User: The target is an archaeal Roadblock/LAMTOR2 domain-containing protein, possibly a single domain of it: MRWYLFVSIPSYNKFINLAYISSMMANNSNYKEICNKILMLSPKIRYAGIINRFGKTIAGSMRSDVRPLFKPEEARDEFFLTAVKESMRERFYNSLGKCSFTLTVHEKVDLISFLHDKYIVYISVDKGLAYDDVGRIVKEANMLLASD
The starting design is a 78-residue minibinder: DFDDFFASDSAESRRQMARVIARMIPDVDDPEVKRELPALLKDVKGGKLSVQEAFDAMQEIRRRAFDDDDDDDDEDVV

Predicted structure:
């Protein structure tokens, strides 16, 4: 989308209007850029997604060499269940404090999820990520979301 | 257990489901979801739906609301 502003060379008025529309669309897709930056935090990251509290994907990016482990409907169901689980945890915050993140360790993949504001950040990683790197990834992903 | 919660149908389980639904409403931007969840919450609080029925209704709302998002499937991957 954004690169169309430089490839298509219309009149100044048309170009200014396209840049305005692209800026509005870029603000709506700001989360896609954040997902791309999260992928850069480690070569082990397979997927980074930003999901609302009802399980809808707001933005998501997958590393180009990755084959998905889920069918699309399975991924959507997983995201919905993740959102429900986050809401259920809030009853325990008076006892435990807020949850910083969840790490779920599977035979084929590790899953990192955490709340940021009104969104859930969902990150899948290849096996072999050092657990010290999980905390760093969560911290840096939070900083990326806070700077925008 | 998460599976046990949805399989059980007690006053406590219904109250917890109501809390879950109530928590989602302010954080969801989808106008269709924001319109439908309050009615679902009312039915759960009123005892008209079991926990499983409420969960199924939420998934139906999700399917209808997100059918208009026939977008790139690469956004819904793992």
């Amino acid at each position: 989308m954004r690169w169309y502003l430089f490839v298509s060379i219309p009149s100044y008025n048309k170009f200014i209007n396209l840049a305005y529309i692209s800026s509005m669309m870029a603000n709506n897709s700001n989360y896609k850029e954040i997902c791309n930056k999260i992928l850069m935090l480690s070569p082990k990251i397979r997927y980074a997604g930003i999901i609302n509290r009802f399980g809808k994907t707001i933005a998501g990016s997958m590393r180009s060499d990755v084959r998905p482990l889920f069918k699309p409907e399975e991924a959507r169901d997983e995201f919905f269940l993740t959102a429900v689980k986050e809401s259920m945890r809030e009853r325990f915050y008076n006892s435990l404090g807020k949850c910083s993140f969840t790490l779920t360790v599977h035979e084929k993949v590790d899953l990192i999820s955490f709340l940021h504001d009104k969104y859930i950040v969902y990150i899948s990683v290849d096996k072999g990520l050092a657990y010290d790197d999980v905390g760093r990834i969560v911290k840096e992903a939070n900083m990326l979301l806070a700077s925008d | 257990d998460f599976d046990d919660f949805f399989a059980s149908d007690s006053a406590e389980s219904r109250r917890q489901m109501a809390r879950v639904i109530a928590r989602m409403i302010p954080d969801v931007d989808d106008p269709e979801v924001k319109r439908e969840l309050p009615a679902l919450l009312k039915d759960v609080k009123g005892g008209k739906l079991s926990v499983q029925e409420a969960f199924d209704a939420m998934q139906e709302i999700r399917r209808r609301a997100f059918d208009d998002d026939d977008d790139d499937d690469d956004e819904d991957v793992v």
How does it sit?

Model: Binder helices 1, 2 and 4 cover a hydrophobic helical face formed by target F80, L81, V84 and M88, while binder M24, V28, V33 and L37 gather around F54 in a target loop. The acidic tail ends in V77 and V78, which reach target Y47, F70 and Y122. All structures and binding effects here are computed, with no experimental measurements behind them.

User: What does V77L do in the tail?

Model: Predicted affinity is essentially unchanged. Leucine keeps valine's contacts with target Y47 and P68 but loses M62, so its extra carbon seems to buy nothing. The starting design remains the parent, the best design so far, on which each step builds.

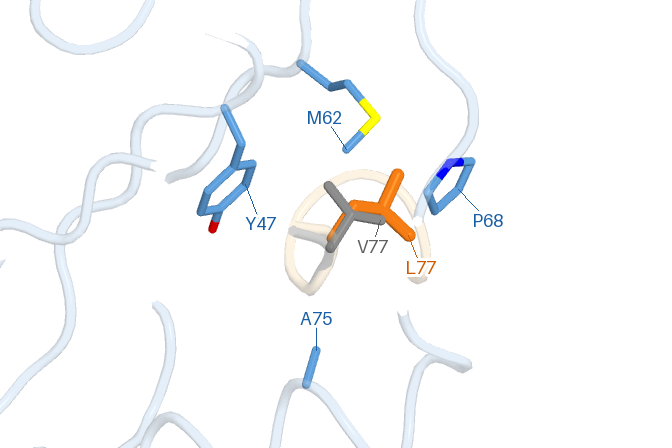
V77L near target Y47, M62 and P68, with the old side chain gray, the new one orange and target residues blue. Here and below, any dashes link polar atoms that lie close in one sampled model; the text goes by what most predictions agree on, which may be fewer bonds.

User: And E12D/R62Y, in helices 2 and 4?

Model: Computed binding goes down, and the pair is dropped. E12 only grazes target R91, whereas R62 lies against target F54, R76 and F80 and forms a salt bridge with D77. Tyrosine cannot supply that charge, but the mutant has no reliable pose to show which mutation is responsible.

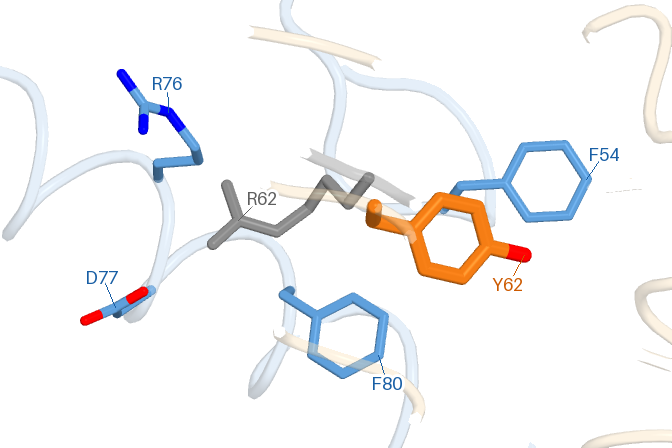
R62Y with target F54, R76, D77 and F80.

User: What about E12A alone?

Model: Predicted affinity holds level, so the parent stays. The faint contact with target R91 disappears, and binder Q59 gains a hydrogen bond to target D77. The glutamate appears dispensable here.

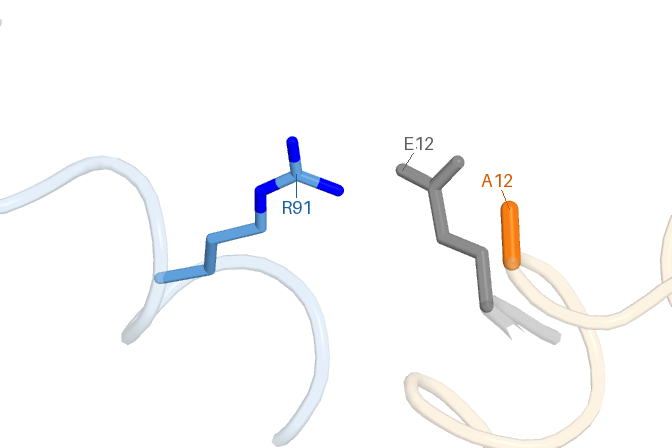
E12A beside target R91.

User: How does D30F fare, in the loop after helix 2?

Model: It is predicted to destabilize the complex and is discarded. D30 only brushes target K56. Replacing a charged loop residue with a greasy ring might disturb the loop, but the mutant's pose is too uncertain to tell.

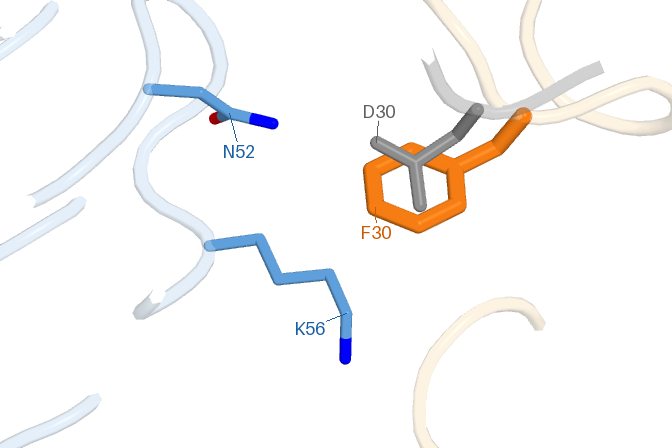
D30F with target N52 and K56.

User: What happens with F2H in helix 1?

Model: Computed binding hardly moves, and the parent is retained. F2 rests on target L81, V84, K85 and M88, while the more polar histidine makes no lasting contact. That patch of packing apparently contributes less than it seems to.

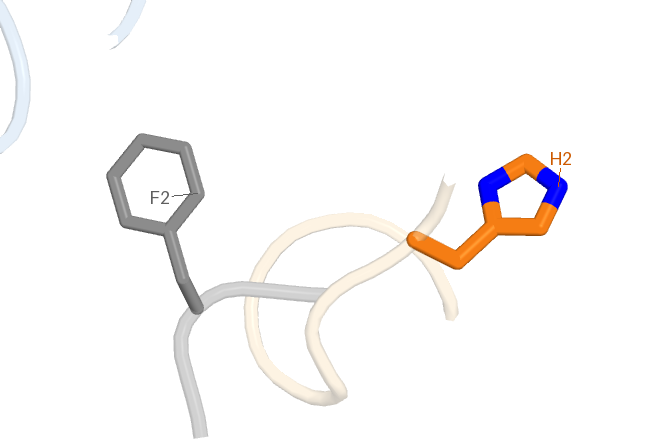
F2H, with the old binder laid onto the new pose and no target residue near enough to draw.

User: And F55W/R62W, both in helix 4?

Model: Predicted affinity decreases sharply, so neither is kept. In the parent, F55 covers target F80 and L81, and R62 also meets F80 while pairing with target D77. Tryptophans may crowd this surface, though no dependable pose confirms that or separates their effects.

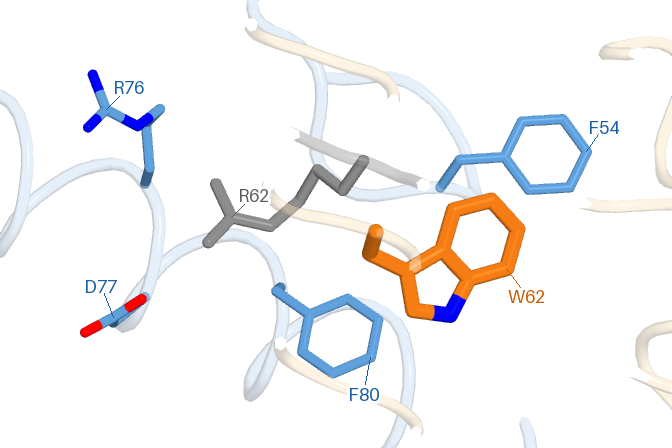
R62W with target F54, R76, D77 and F80.

User: What about R62H/D73L, in helix 4 and the tail?

Model: Computed binding goes up greatly, and this becomes the parent. H62 keeps the packing on target F54, R76 and F80, hydrogen-bonds to the G55 backbone, and removes a positive charge from beside R76. Binder R63 takes over the salt bridge to target D77. Where D73 only skims target P72, leucine settles against target T57, I58 and A59. Either mutation, or both, could account for the gain.

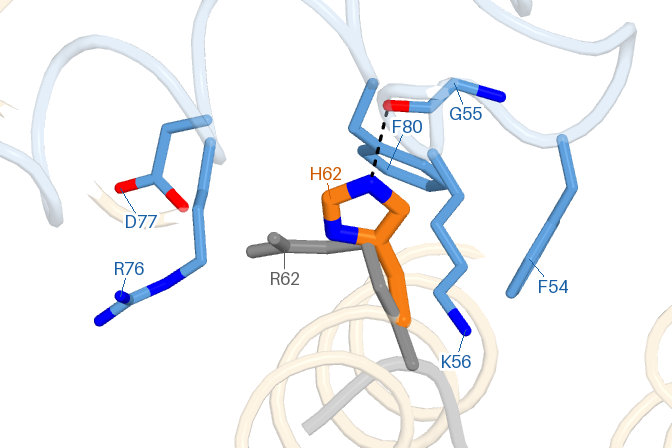
R62H with target F54, G55, R76, D77 and F80.

User: What does Q16I/F55L do in helices 2 and 4?

Model: It leaves predicted affinity about the same and is not adopted. Isoleucine touches target R91 as glutamine does. The smaller L55 keeps target F80 but gives up L81, so an aromatic ring does not seem essential there.

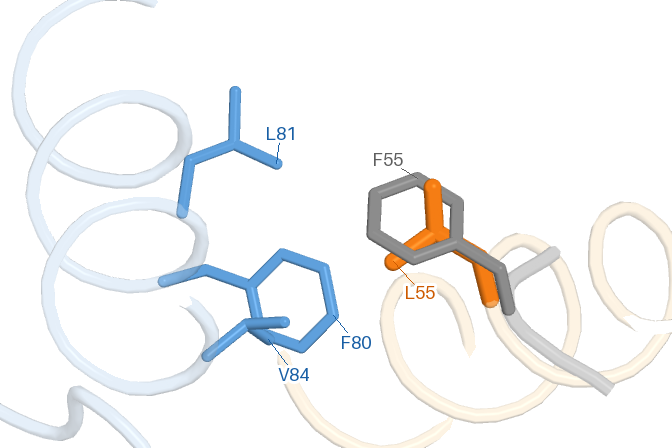
F55L with target F80, L81 and V84.

User: And F2L/E75A, near opposite ends of the binder?

Model: Computed binding is steady, and the parent stands. L2 retains target K85 and M88 but loses L81 and V84, again suggesting that position 2 is permissive. Residue 75 merely grazes target P72 in either form.

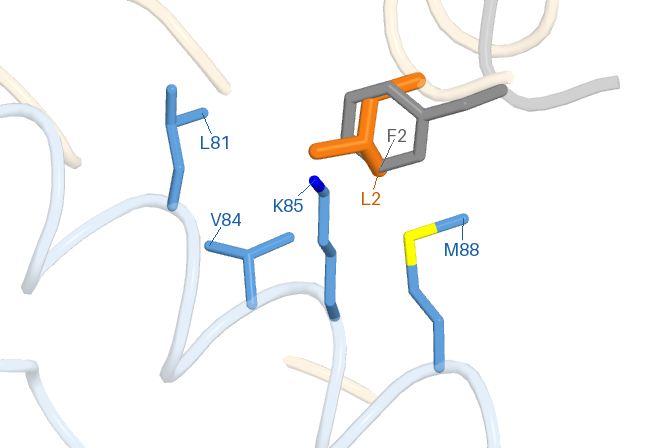
F2L with target L81, V84, K85 and M88.

User: How about R23Y/L37F, in helices 2 and 3?

Model: The pair is predicted neither to stabilize nor to destabilize the complex, so it is set aside. R23 forms a salt bridge with target E90 but sits near the like-charged R53. Tyrosine trades that arrangement for packing and a hydrogen bond with R53, plausibly an even exchange. F37 meets target F54 just as leucine does.

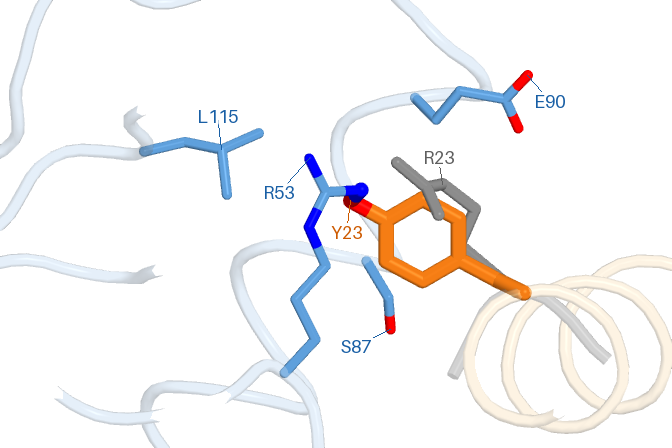
R23Y with target R53, S87 and E90.

User: What about R23E/V77I?

Model: Predicted affinity decreases, and the parent stays. E23 hydrogen-bonds to target S87 but turns the attraction to E90 into a like-charge encounter. In the tail, I77 shifts from target Y47 to M62 and P68, losing valine's backbone hydrogen bonds with L69 and F70. Both changes could be costly.

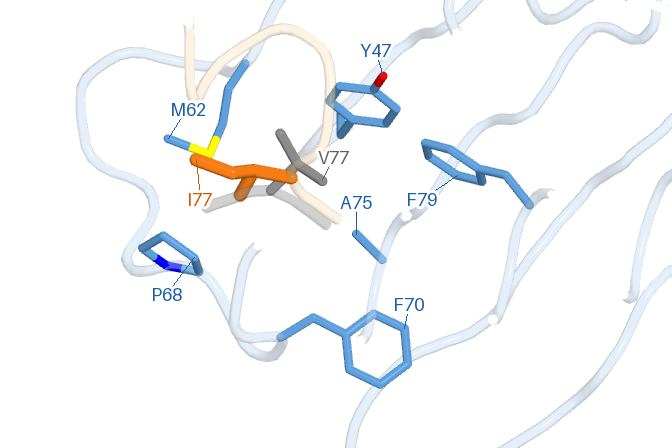
V77I with target Y47, M62, P68 and F70.

User: And Q16T alone, in helix 2?

Model: It is predicted to stabilize the complex and is carried forward. Glutamine leans on target R91, whereas threonine packs against M88. Binder F6 also reaches target M88, R19 reaches E90, and F55 reaches V84. The shorter side chain may let the helices seat more snugly.

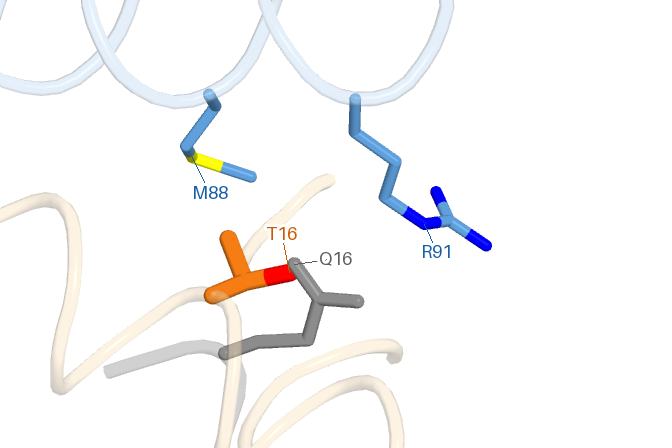
Q16T with target M88 and R91.

User: What does F66M do, toward the end of helix 4?

Model: Computed binding goes up, making this the new parent. Methionine preserves the contacts with target K56 and R76 and adds F54, perhaps because a flexible chain fits between them better than a rigid ring. Binder D67 gains a salt bridge to target R76 as binder D74 loses one.

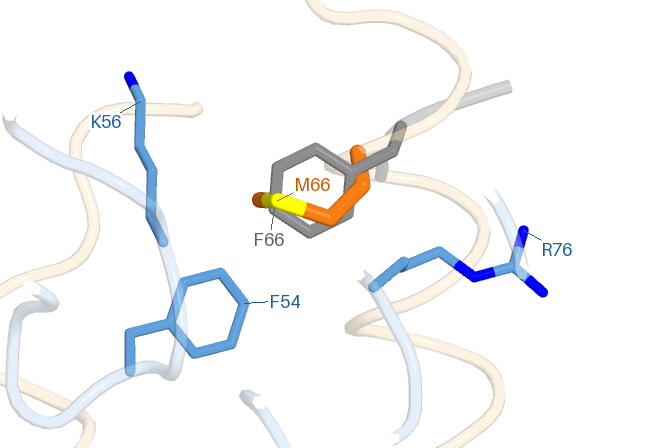
F66M with target F54, K56 and R76.

User: And V20W, in helix 2?

Model: Predicted affinity decreases steeply, so valine stays. V20 sits on target V84 and S87. Tryptophan keeps those, reaches F80 and hydrogen-bonds to the R53 backbone, but binder T16, R19 and R23 lose their packing on target M88, E90 and R53, respectively. The large ring probably props the helix away from the surface.

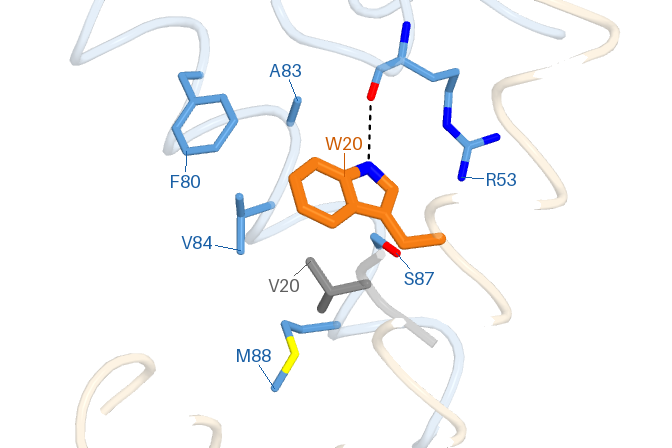
V20W with target R53, F80, V84 and S87.

User: What about R19N/R23K, along the same helix?

Model: Computed binding shows no real change, and the parent is kept. R19 rests against target E90, while asparagine hydrogen-bonds to E90 and the S87 backbone. K23 moves clear of target R53 and preserves the E90 salt bridge. This polar edge seems to accept several solutions.

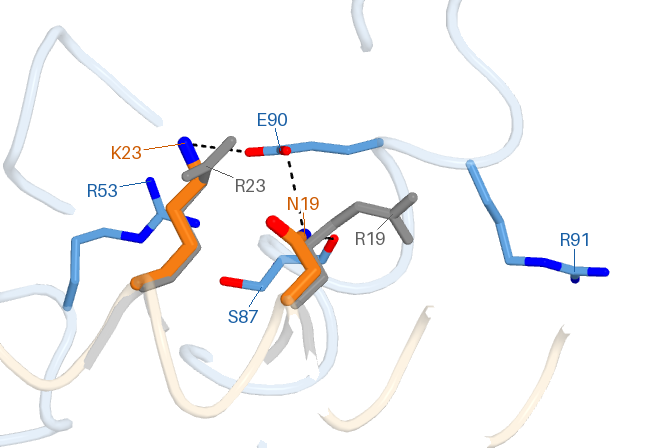
R19N/R23K with target R53, S87, E90 and R91.

User: How does Q59R/D71N fare, in helix 4 and the tail?

Model: Predicted affinity stays level, so the pair is not taken up. R59 keeps glutamine's contact with target F80, adds L81 and pairs with D77, but binder R63 loses its own bridge to D77, which may cancel the benefit. Residue 71 exchanges a glancing contact with target K56 for a backbone hydrogen bond to R76.

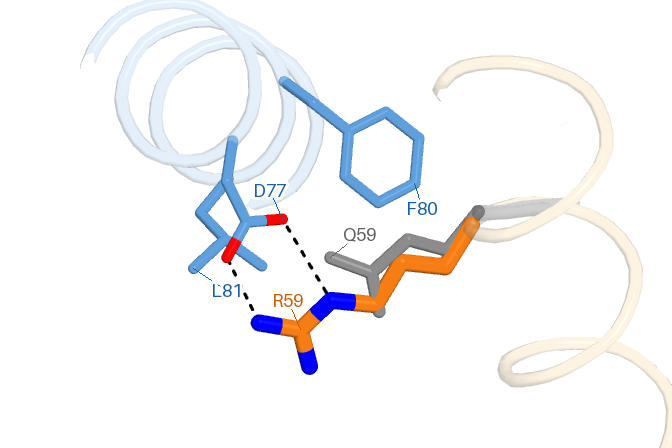
Q59R with target D77, F80 and L81.

User: And D27Q/V77W, in helix 2 and the tail?

Model: Together they are predicted to destabilize the complex, and the parent stands. Q27 keeps aspartate's contacts with target N52 and R53 and adds hydrogen bonds to N52 and K118. W77 keeps target Y47 and reaches M62 and P68, but loses F79 and the backbone bonds to L69 and F70. The tail shift resembles that of I77 and may be the cost, though neither mutation is isolated.

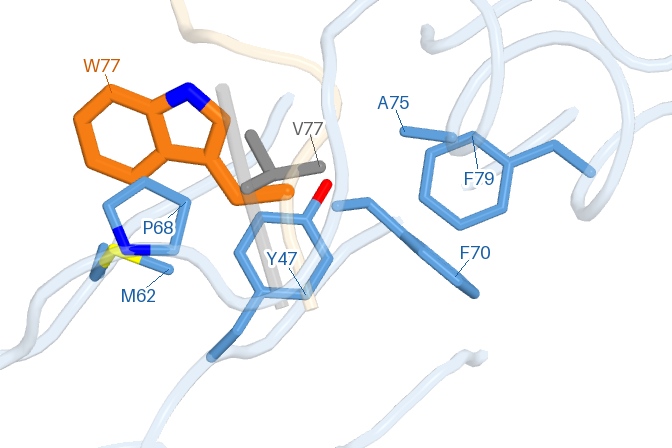
V77W with target Y47, M62, P68, F70 and F79.

User: What happens with V28A/M58A, in the loop after helix 2 and in helix 4?

Model: Computed binding is little changed, and the mutations are not kept. A28 lets go of target F54, and A58 only skims the F80 that methionine packs against. Other binder residues around these rings may be sufficient.

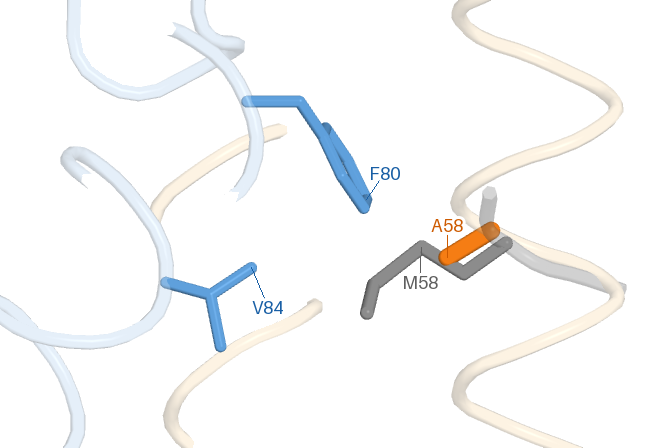
M58A with target F80 and V84.

User: Which design is best overall?

Model: The one carrying Q16T/R62H/F66M/D73L, with much higher predicted affinity than the start and a confidently modelled interface: DFDDFFASDSAESRRTMARVIARMIPDVDDPEVKRELPALLKDVKGGKLSVQEAFDAMQEIHRRAMDDDDDDLDEDVV

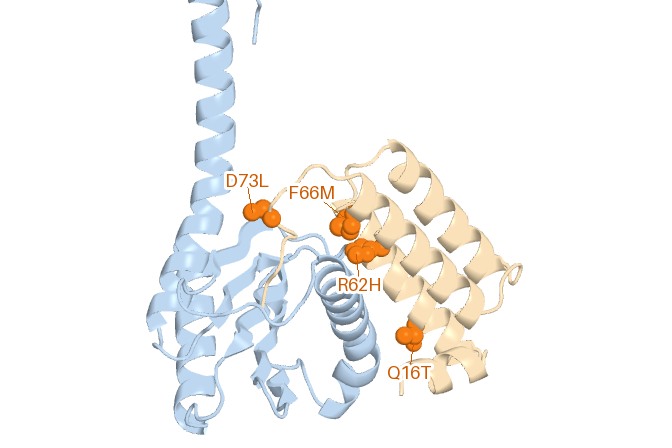
The final complex, with the target pale blue, the binder pale orange and side chains that differ from the start as orange spheres.

User: What does this target want from a binder?

Model: The predictions favor modestly sized side chains covering target F54 and the F80, V84 and M88 face. On the binder, that means threonine at 16, a small hydrophobic residue such as valine at 20, and flexible methionine at 66. Histidine at 62, which combines packing with a backbone hydrogen bond, is favored together with leucine at 73, although L73 makes no steady contact in the final model.

Around that core, binder R23, R63, D67 and D69 complement target E90, D77, R76 and K56, respectively. The tail's V77 and V78 pack near target Y47 and F79, and the backbone bonds from V77 to target L69 and F70 look worth preserving. Binder positions 2, 12, 28 and 58 appear forgiving.

The predictions argue against tryptophan at 20 and phenylalanine at 30. Less certainly, because these mutations come only in pairs, they disfavor large aromatics at 62, tryptophan at 55 or 77, and an acid at 23 facing target E90.